How can a small helical protein cover an oily surface while satisfying the charges around it? The target is an Activator of Hsp90 ATPase homologue 1/2-like C-terminal domain-containing protein from Actinomycetes. Its site mixes nonpolar, acidic and basic side chains along a helix, beside a tail that offers backbone hydrogen bonds.

Target: MVADIDAAVEVVWRYLTAGRGAWWPEMRFEAAVGSPLVETWVEGDRQMSATGSVTRCDAPHVLGFSWSEQSWDHPLEVVIELEAHGQGTFVTLTESGFSRARTPYSLPVEHDEGWRYHLARLKLTSEGEVVDVDVQ

Starting minibinder: SERYLKYFLKIVEDAAETKERFAAKIARIREDPGLSEEQKRELVEAAERFFRKFMAFFEEMMRKVEEAMRR

Computed backbone of the complex, before any changes:
């Protein structure tokens, strides 16, 4: 999936890495290859988690990680790529490995919407800084 | 200021585009002959859940910008 963000690539990279707590505090990792990753969320009254590690970090252009829930047979891989386009940033996000992980039928569709949602948060948080609006 | 208004209107536009996207997505699910009725129901329910999540986010962002404009 793709997004256009009206903020410089360095701004978007900062909110994707060191500044991620402003819009996605539940996703925790340091932006360095090999660093552990944990995401937590709630489904009904249950605390859920996914764990993994950072697999690529080529600042300010590429962030990659693997992640898994306990029930998956194999981790999924995510790659996020940032490219400067004029004064803004073009973002490409890919998630792969669903067949090997043997995830439920609906999971790719749900993850597609989940990533669109997180990209919208990254976009508006980054653009908010450019116009000096506190959007935390 | 004019930049806050411009940013606010961008959020409004993004919300409108999101409404159109989800309406089209739900229509495609309902018309897909490759999906069982149970699969259609599950996918529509998930889409509606995400739609509410997006709209709540855009509404909160609009409120924050309105507050900033009044300062």
């Amino acid at each position: 999936m793709v997004a256009d963000i009206d903020a410089a690539v360095e701004v978007v990279w900062r909110y994707l890495t060191a500044g991620r707590g402003a819009w996605w505090p539940e996703m925790r990792f340091e932006a360095a290859v090999g660093s552990p990753l944990v995401e937590t969320w709630v489904e009904g009254d249950r605390q859920m988690s996914a764990t993994g590690s950072v697999t690529r970090c080529d600042a300010p252009h590429v962030l990659g990680f693997s992640w898994s829930e306990q029930s998956w047979d194999h981790p999924l891989e995510v790659v996020i790529e940032l490219e400067a386009h004029g004064q803004g940033t073009f973002v490409t996000l890919t998630e792969s490995g669903f067949s090997r992980a043997r995830t439920p039928y609906s999971l790719p569709v749900e993850h597609d919407e989940g990533w669109r949602y997180h990209l919208a948060r990254l976009k508006l948080t980054s653009e908010g800084e450019v116009v000096d609006v506190d959007v935390q | 200021s004019e930049r806050y208004l411009k940013y606010f209107l961008k959020i409004v536009e993004d919300a409108a585009e999101t409404k159109e996207r989800f309406a089209a997505k739900i229509a495609r699910i309902r018309e897909d002959p490759g999906l069982s009725e149970e699969q259609k129901r599950e996918l529509v329910e998930a889409a509606e859940r995400f739609f509410r999540k997006f709209m709540a986010f855009f509404e909160e962002m609009m409120r924050k910008v309105e507050e900033a404009m009044r300062r």

All structures and binding changes here are computed predictions, not laboratory observations. Each mutant is compared with the reference, the best design so far. Mutations are always in the 71-residue binder; residues numbered above 100 are the target's, and its other residues are identified explicitly.

## Mutant 1

Q: What do Lys25→Val (helix 1), Leu35→Phe (loop) and Phe50→Tyr (helix 2) do?

A: They are predicted to be harmless but bring no gain, so the reference stays. Val25 gives up a salt bridge to Glu113, Phe35 gains packing against Tyr105, and binder Glu42 gains a hydrogen bond to it. Tyr50 still covers Glu110, Glu113 and Gly114, suggesting that either ring fits.

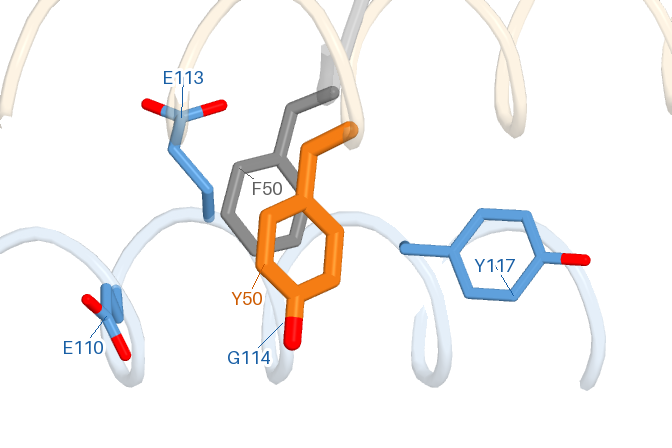
Phe50→Tyr, old side chain gray and new orange, with target Glu110, Glu113, Gly114 and Tyr117 in blue. The close-ups each come from a single predicted structure, whose polar contacts are dashed; the text counts only contacts that most of the models share.

## Mutant 2

Q: How do Phe22→Leu (helix 1) and Phe57→Gln (helix 2) fare?

A: The pair is predicted to be very harmful. Leu22 loses a marginal contact with Glu113. Gln57 keeps Tyr117 and Arg121 but loses Ala120 and Leu124, a nonpolar patch that probably suits a ring better than an amide.

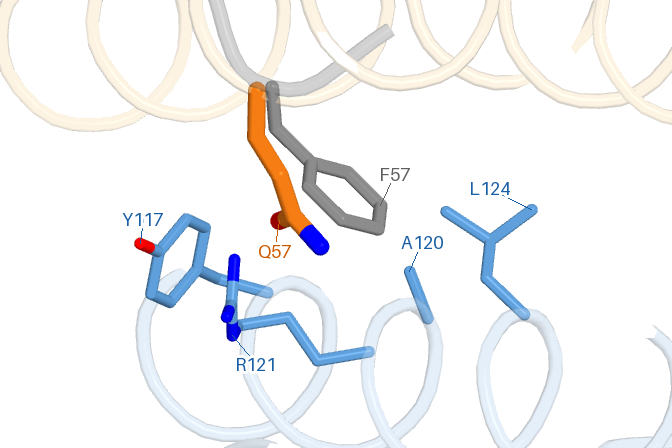
Phe57→Gln with target Tyr117, Ala120, Arg121 and Leu124.

## Mutant 3

Q: What about Lys25→Trp with Gln39→Asn and Ala68→Leu in helix 2?

A: The predicted effect is very harmful. Trp25 trades the salt bridge for packing on Val109 and Glu113, and Leu68 settles against Val133. The shorter Asn39 loses Tyr105, though the blame cannot be assigned to one mutation.

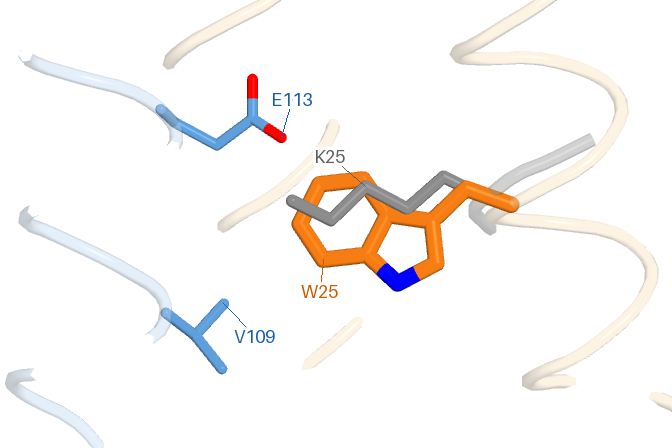
Lys25→Trp with target Val109 and Glu113.

## Mutant 4

Q: What follows from Phe22→Ile plus Met61→Ile and Ala68→Asp in helix 2?

A: This set is predicted to be harmless, leaving the reference in place. Ile61 adds Leu124 to its Val135 contact. Positions 22 and 68 only graze the target before and after, which may explain the tolerance.

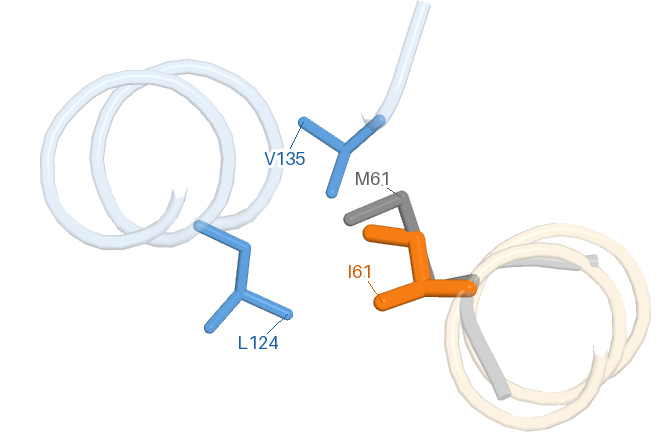
Met61→Ile with target Leu124 and Val135.

## Mutant 5

Q: How do Tyr4→Phe (helix 1), Phe57→Leu and Lys64→Met (both helix 2) perform?

A: Together they are predicted to be very harmful, and the binder docks differently. Positions 4 and 64 leave the target's tail, Phe4 for Glu113 and Gly114, Met64 for Arg116. Leu57 retains only Leu124. Lost tail hydrogen bonds and reduced central packing may both contribute.

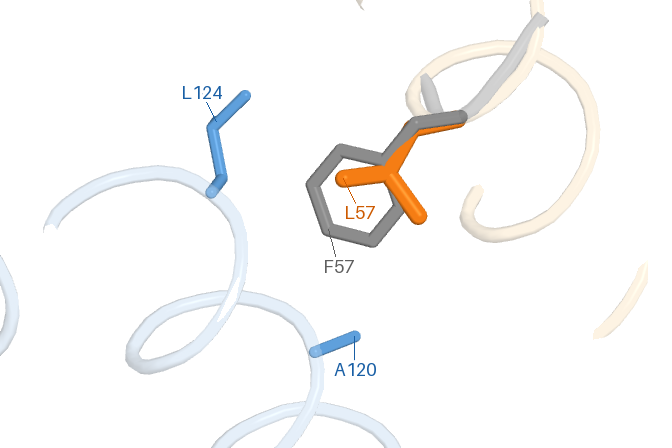
Phe57→Leu with target Ala120 and Leu124, the old binder overlaid on the new pose.

## Mutant 6

Q: What happens with Lys10→Tyr and Phe22→Arg, both in helix 1?

A: They are predicted to be very harmful, and no reliable binding arrangement emerges. Tyrosine cannot replace Lys10's salt bridges to target Asp6 and Glu127, a plausible but unproven cause.

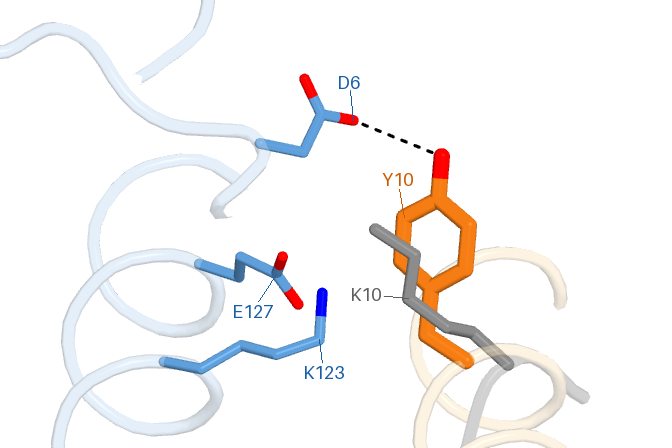
Lys10→Tyr with target Asp6, Lys123 and Glu127.

## Mutant 7

Q: How does Lys25→Leu with Gln39→His compare?

A: It is predicted to be harmful. Leu25 still lies against Glu113 and His39 against Tyr105. Lys25's salt bridge disappears, but mutant 1 tolerates that loss, so the contacts leave this result unexplained.

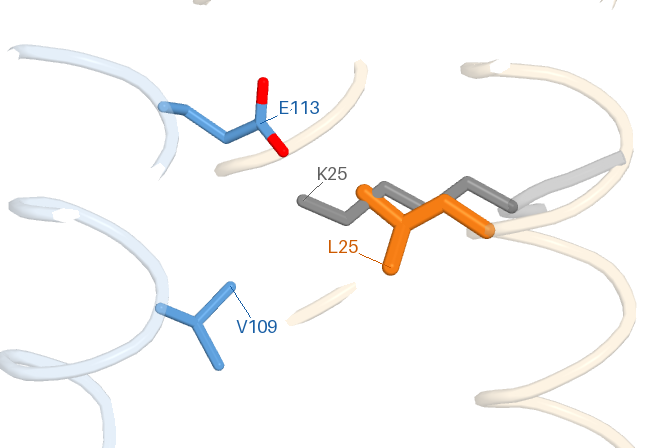
Lys25→Leu with target Val109 and Glu113.

## Mutant 8

Q: What comes of Tyr4→Arg with Glu42→Val and Phe58→Tyr in helix 2?

A: The trio is predicted to be helpful and becomes the reference. Arg4 keeps tyrosine's contacts, adding a salt bridge to Asp132 and a hydrogen bond to Val131's backbone, while binder Arg3 switches from Val131 to Val130. Val42 merely brushes Tyr105 and Tyr58 stays on Leu124, so a better grip on the acidic tail is plausible, though not isolated.

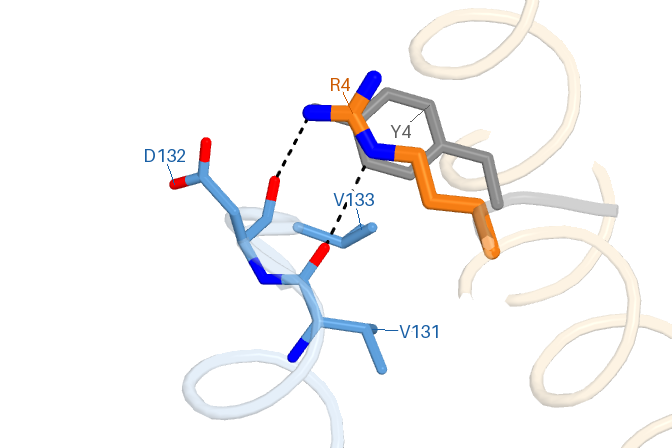
Tyr4→Arg with target Val131, Asp132 and Val133.

## Mutant 9

Q: What do Arg21→Lys (helix 1), Phe50→Val and Phe54→Met (both helix 2) do?

A: In the prediction, they are very harmful. Lys21 loses the Glu113 salt bridge yet remains near positive Arg116. Val50 loses Glu110 and Gly114, and Met54 loses Arg116, suggesting that rings cover this helix better.

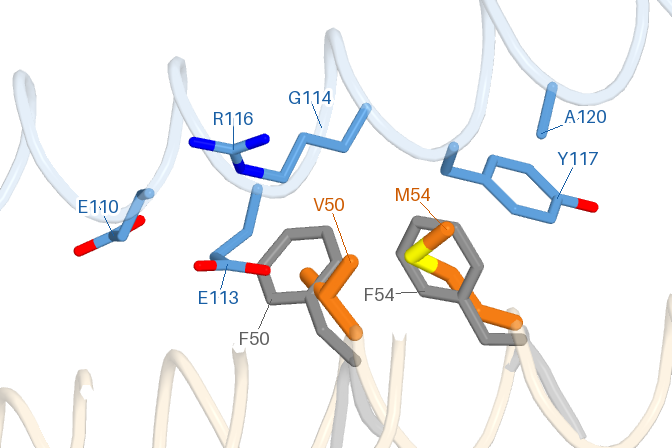
Phe54→Met and Phe50→Val with target Glu110, Glu113, Gly114, Arg116, Tyr117 and Ala120.

## Mutant 10

Q: How do Asp14→Glu (helix 1) and Met62→Lys (helix 2) fare?

A: The pair is predicted to be helpful, and both enter the reference. Asp14 scarcely reaches Lys123 in the preceding reference, whereas the longer Glu14 forms a salt bridge. Position 62 makes no lasting target contact either way, although an indirect contribution remains possible.

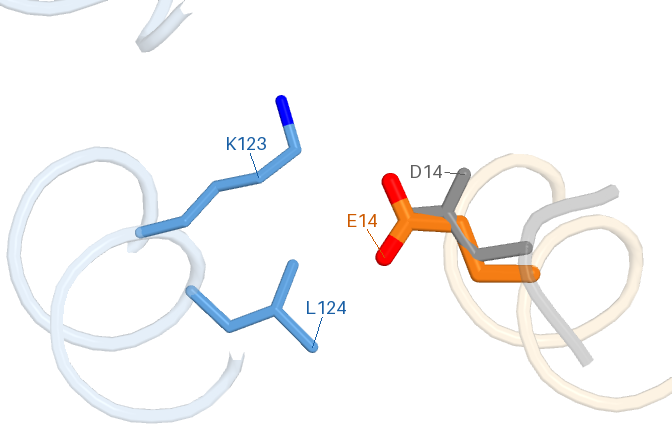
Asp14→Glu with target Lys123 and Leu124.

## Mutant 11

Q: What about Lys25→Phe with Phe54→Gly?

A: This mutant is predicted to be very harmful. Phe25 replaces a salt bridge with packing on Glu110 and Glu113. Gly54 exchanges packing on Arg116 and Tyr117 for a backbone hydrogen bond to Tyr117. The binder shifts and loses Glu14's salt bridge, perhaps because glycine leaves a gap and loosens the helix.

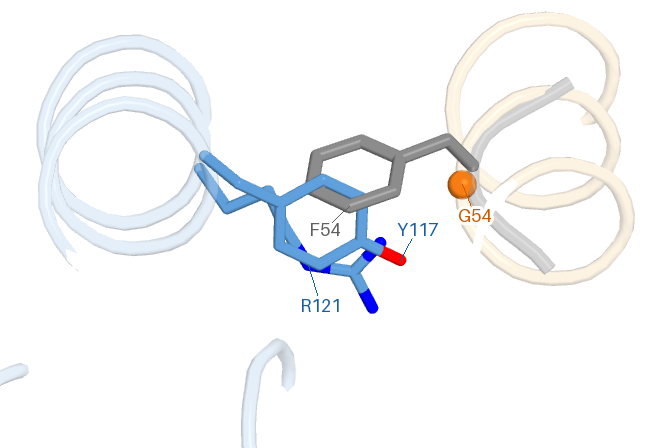
Phe54→Gly with target Tyr117 and Arg121, the old binder overlaid on the new pose.

## Mutant 12

Q: How do Lys53→Arg, Phe54→Trp and Lys64→Arg, all in helix 2, perform?

A: Though conservative, they are predicted to be very harmful. Arg53 stays on Tyr117, Trp54 adds Ala120 and a hydrogen bond to Glu113, and Arg64 loses Gln136. Binder Arg4, Gln39 and Leu43 each lose packing, so the bulkier ring may disturb the wider fit.

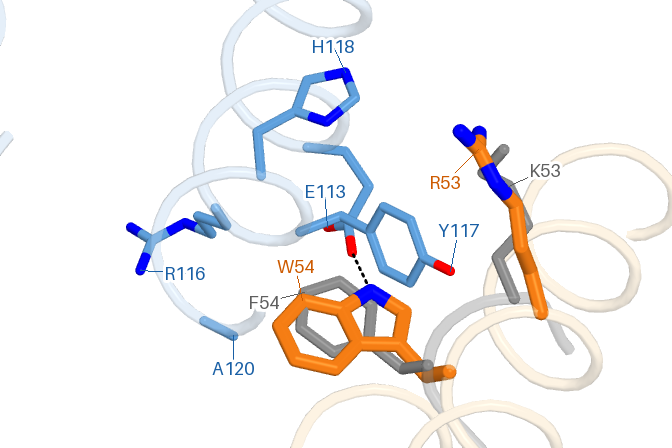
Phe54→Trp and Lys53→Arg with target Glu113, Arg116, Tyr117, His118 and Ala120.

## Mutant 13

Q: What follows from Glu14→Lys with Arg49→Gln and Ala68→Leu in helix 2?

A: The predicted result is harmful. Salt bridges from position 14 to Lys123 and from 49 to Glu110 vanish, and Lys14 may repel Lys123. Leu68 leaves Val133, while binder Arg3 and Arg4 lose their hydrogen bonds to the target's backbone.

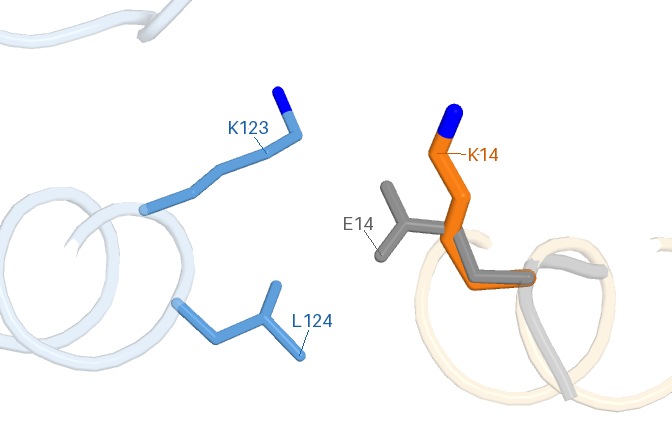
Glu14→Lys with target Lys123 and Leu124.

## Mutant 14

Q: What happens with Glu38→Leu, Leu43→Gln and Phe54→Tyr along helix 2?

A: These are predicted to be harmful. Tyr54 gains hydrogen bonds to Glu113 and the backbone of Arg116 and Tyr117, but stops packing on Arg116. Positions 38 and 43 lose touch with Tyr105, and 43 with Ser106 too. The new bonds apparently cannot offset the lost packing.

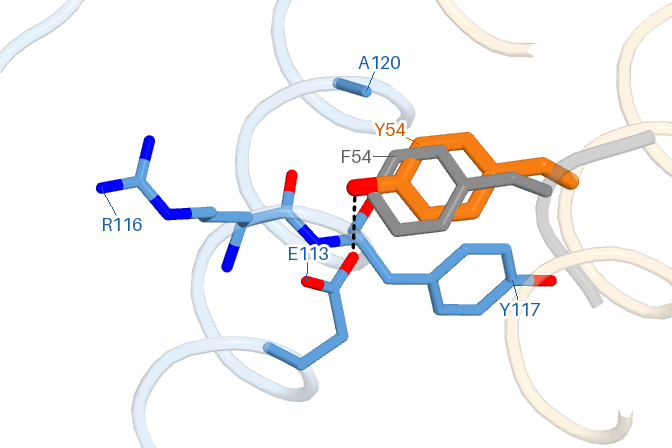
Phe54→Tyr with target Glu113, Arg116, Tyr117 and Ala120.

## Mutant 15

Q: How does Phe22→Arg with Lys64→Trp compare?

A: The combination is predicted to be harmful. Arg22 loses the packing that Phe22 now makes on Glu113. Trp64 rests against Val135 and Gln136 without lysine's hydrogen bonds to their backbone; the chain's end may prefer a flexible, charged donor.

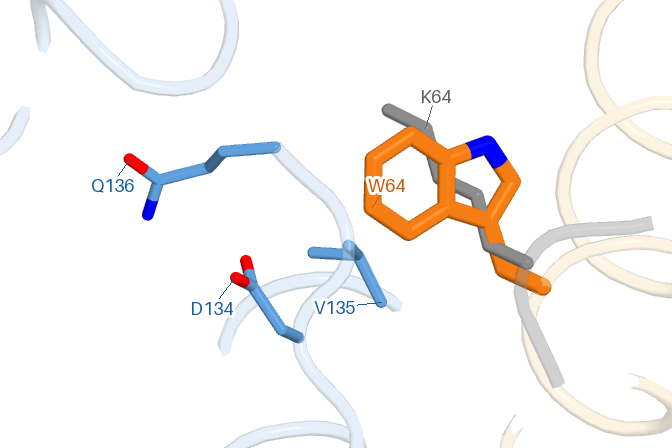
Lys64→Trp with target Asp134, Val135 and Gln136.

## Mutant 16

Q: What do Gln39→Phe and Phe50→Thr do?

A: A very harmful effect is predicted. Phe39 loses Tyr105, and Thr50 only skims Glu113 where the ring spans Glu110, Glu113 and Gly114. Like valine, threonine seems too short to fill the space above the target's glycine.

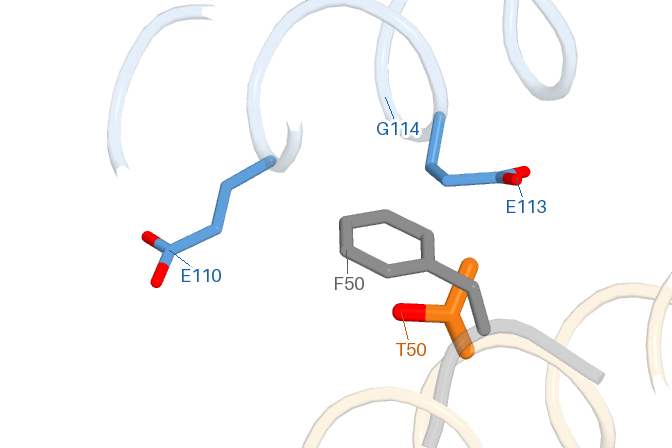
Phe50→Thr with target Glu110, Glu113 and Gly114.

## Mutant 17

Q: What comes of Arg21→Ile, Arg49→Lys and Phe54→Trp?

A: This set is predicted to be very harmful. Ile21 and Lys49 lose the salt bridges to Glu113 and Glu110, respectively. Trp54 again adds Ala120 while binder Arg4 and Leu43 lose packing, consistent with an oversized ring.

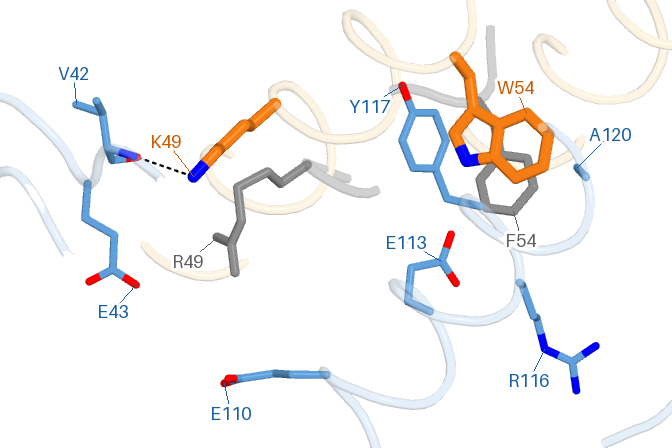
Phe54→Trp and Arg49→Lys with target Val42, Glu43, Glu110, Glu113, Arg116, Tyr117 and Ala120.

## Mutant 18

Q: How do Lys10→Glu, Lys25→Met and Lys64→Glu fare?

A: They are predicted to be very harmful, and the binder cannot be placed with confidence. Met25 removes a charged partner for Glu113. Repulsion may also matter, since Glu10 would face target Asp6 and Glu127, and Glu64 the acidic tail.

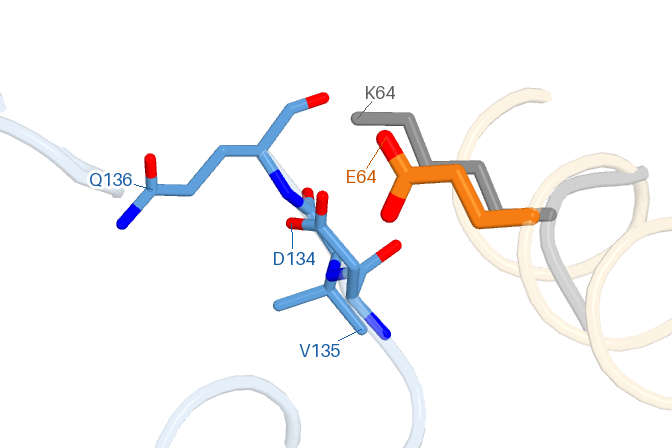
Lys64→Glu with target Asp134, Val135 and Gln136, the mutant overlaid on the reference pose.

## What the target favors

The best design is mutant 10, carrying Tyr4→Arg, Asp14→Glu, Glu42→Val, Phe58→Tyr and Met62→Lys. It is predicted to bind far better than the start.

Final sequence: SERRLKYFLKIVEEAAETKERFAAKIARIREDPGLSEEQKRVLVEAAERFFRKFMAFYEEMKRKVEEAMRR

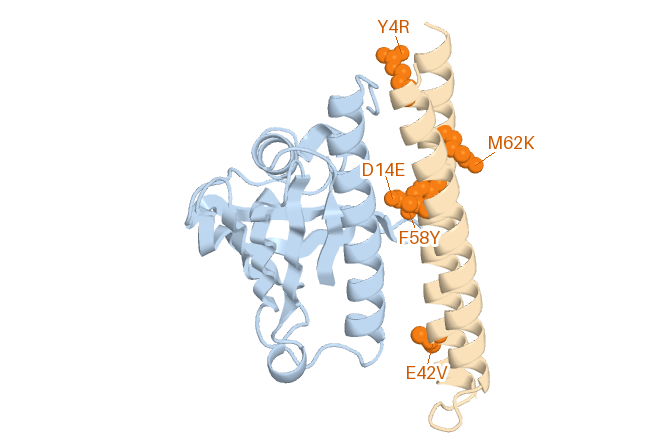
The final complex, target pale blue and binder pale orange, with side chains that differ from the start as orange spheres.

Because every mutant combines mutations, preferences at single positions are inferences. The predictions favor an aromatic stripe on binder helix 2: phenylalanine or tyrosine at 50 over Gly114, and phenylalanine at 54 and 57 around Tyr117. Gln39 and Leu43 cover Tyr105 at one end, while Tyr7, Ile11, Tyr58 and Met61 surround Leu124 at the other.

Around that core, they favor complementary charges: Arg4 for Asp132, Lys10 for target Asp6 and Glu127, Glu14 for Lys123, Arg21 for Glu113 and Arg49 for Glu110, with Lys64 bonding to the tail's backbone. They argue against removing the central rings, enlarging Phe54, reversing these charges, or trading the tail's hydrogen bonds for bulk.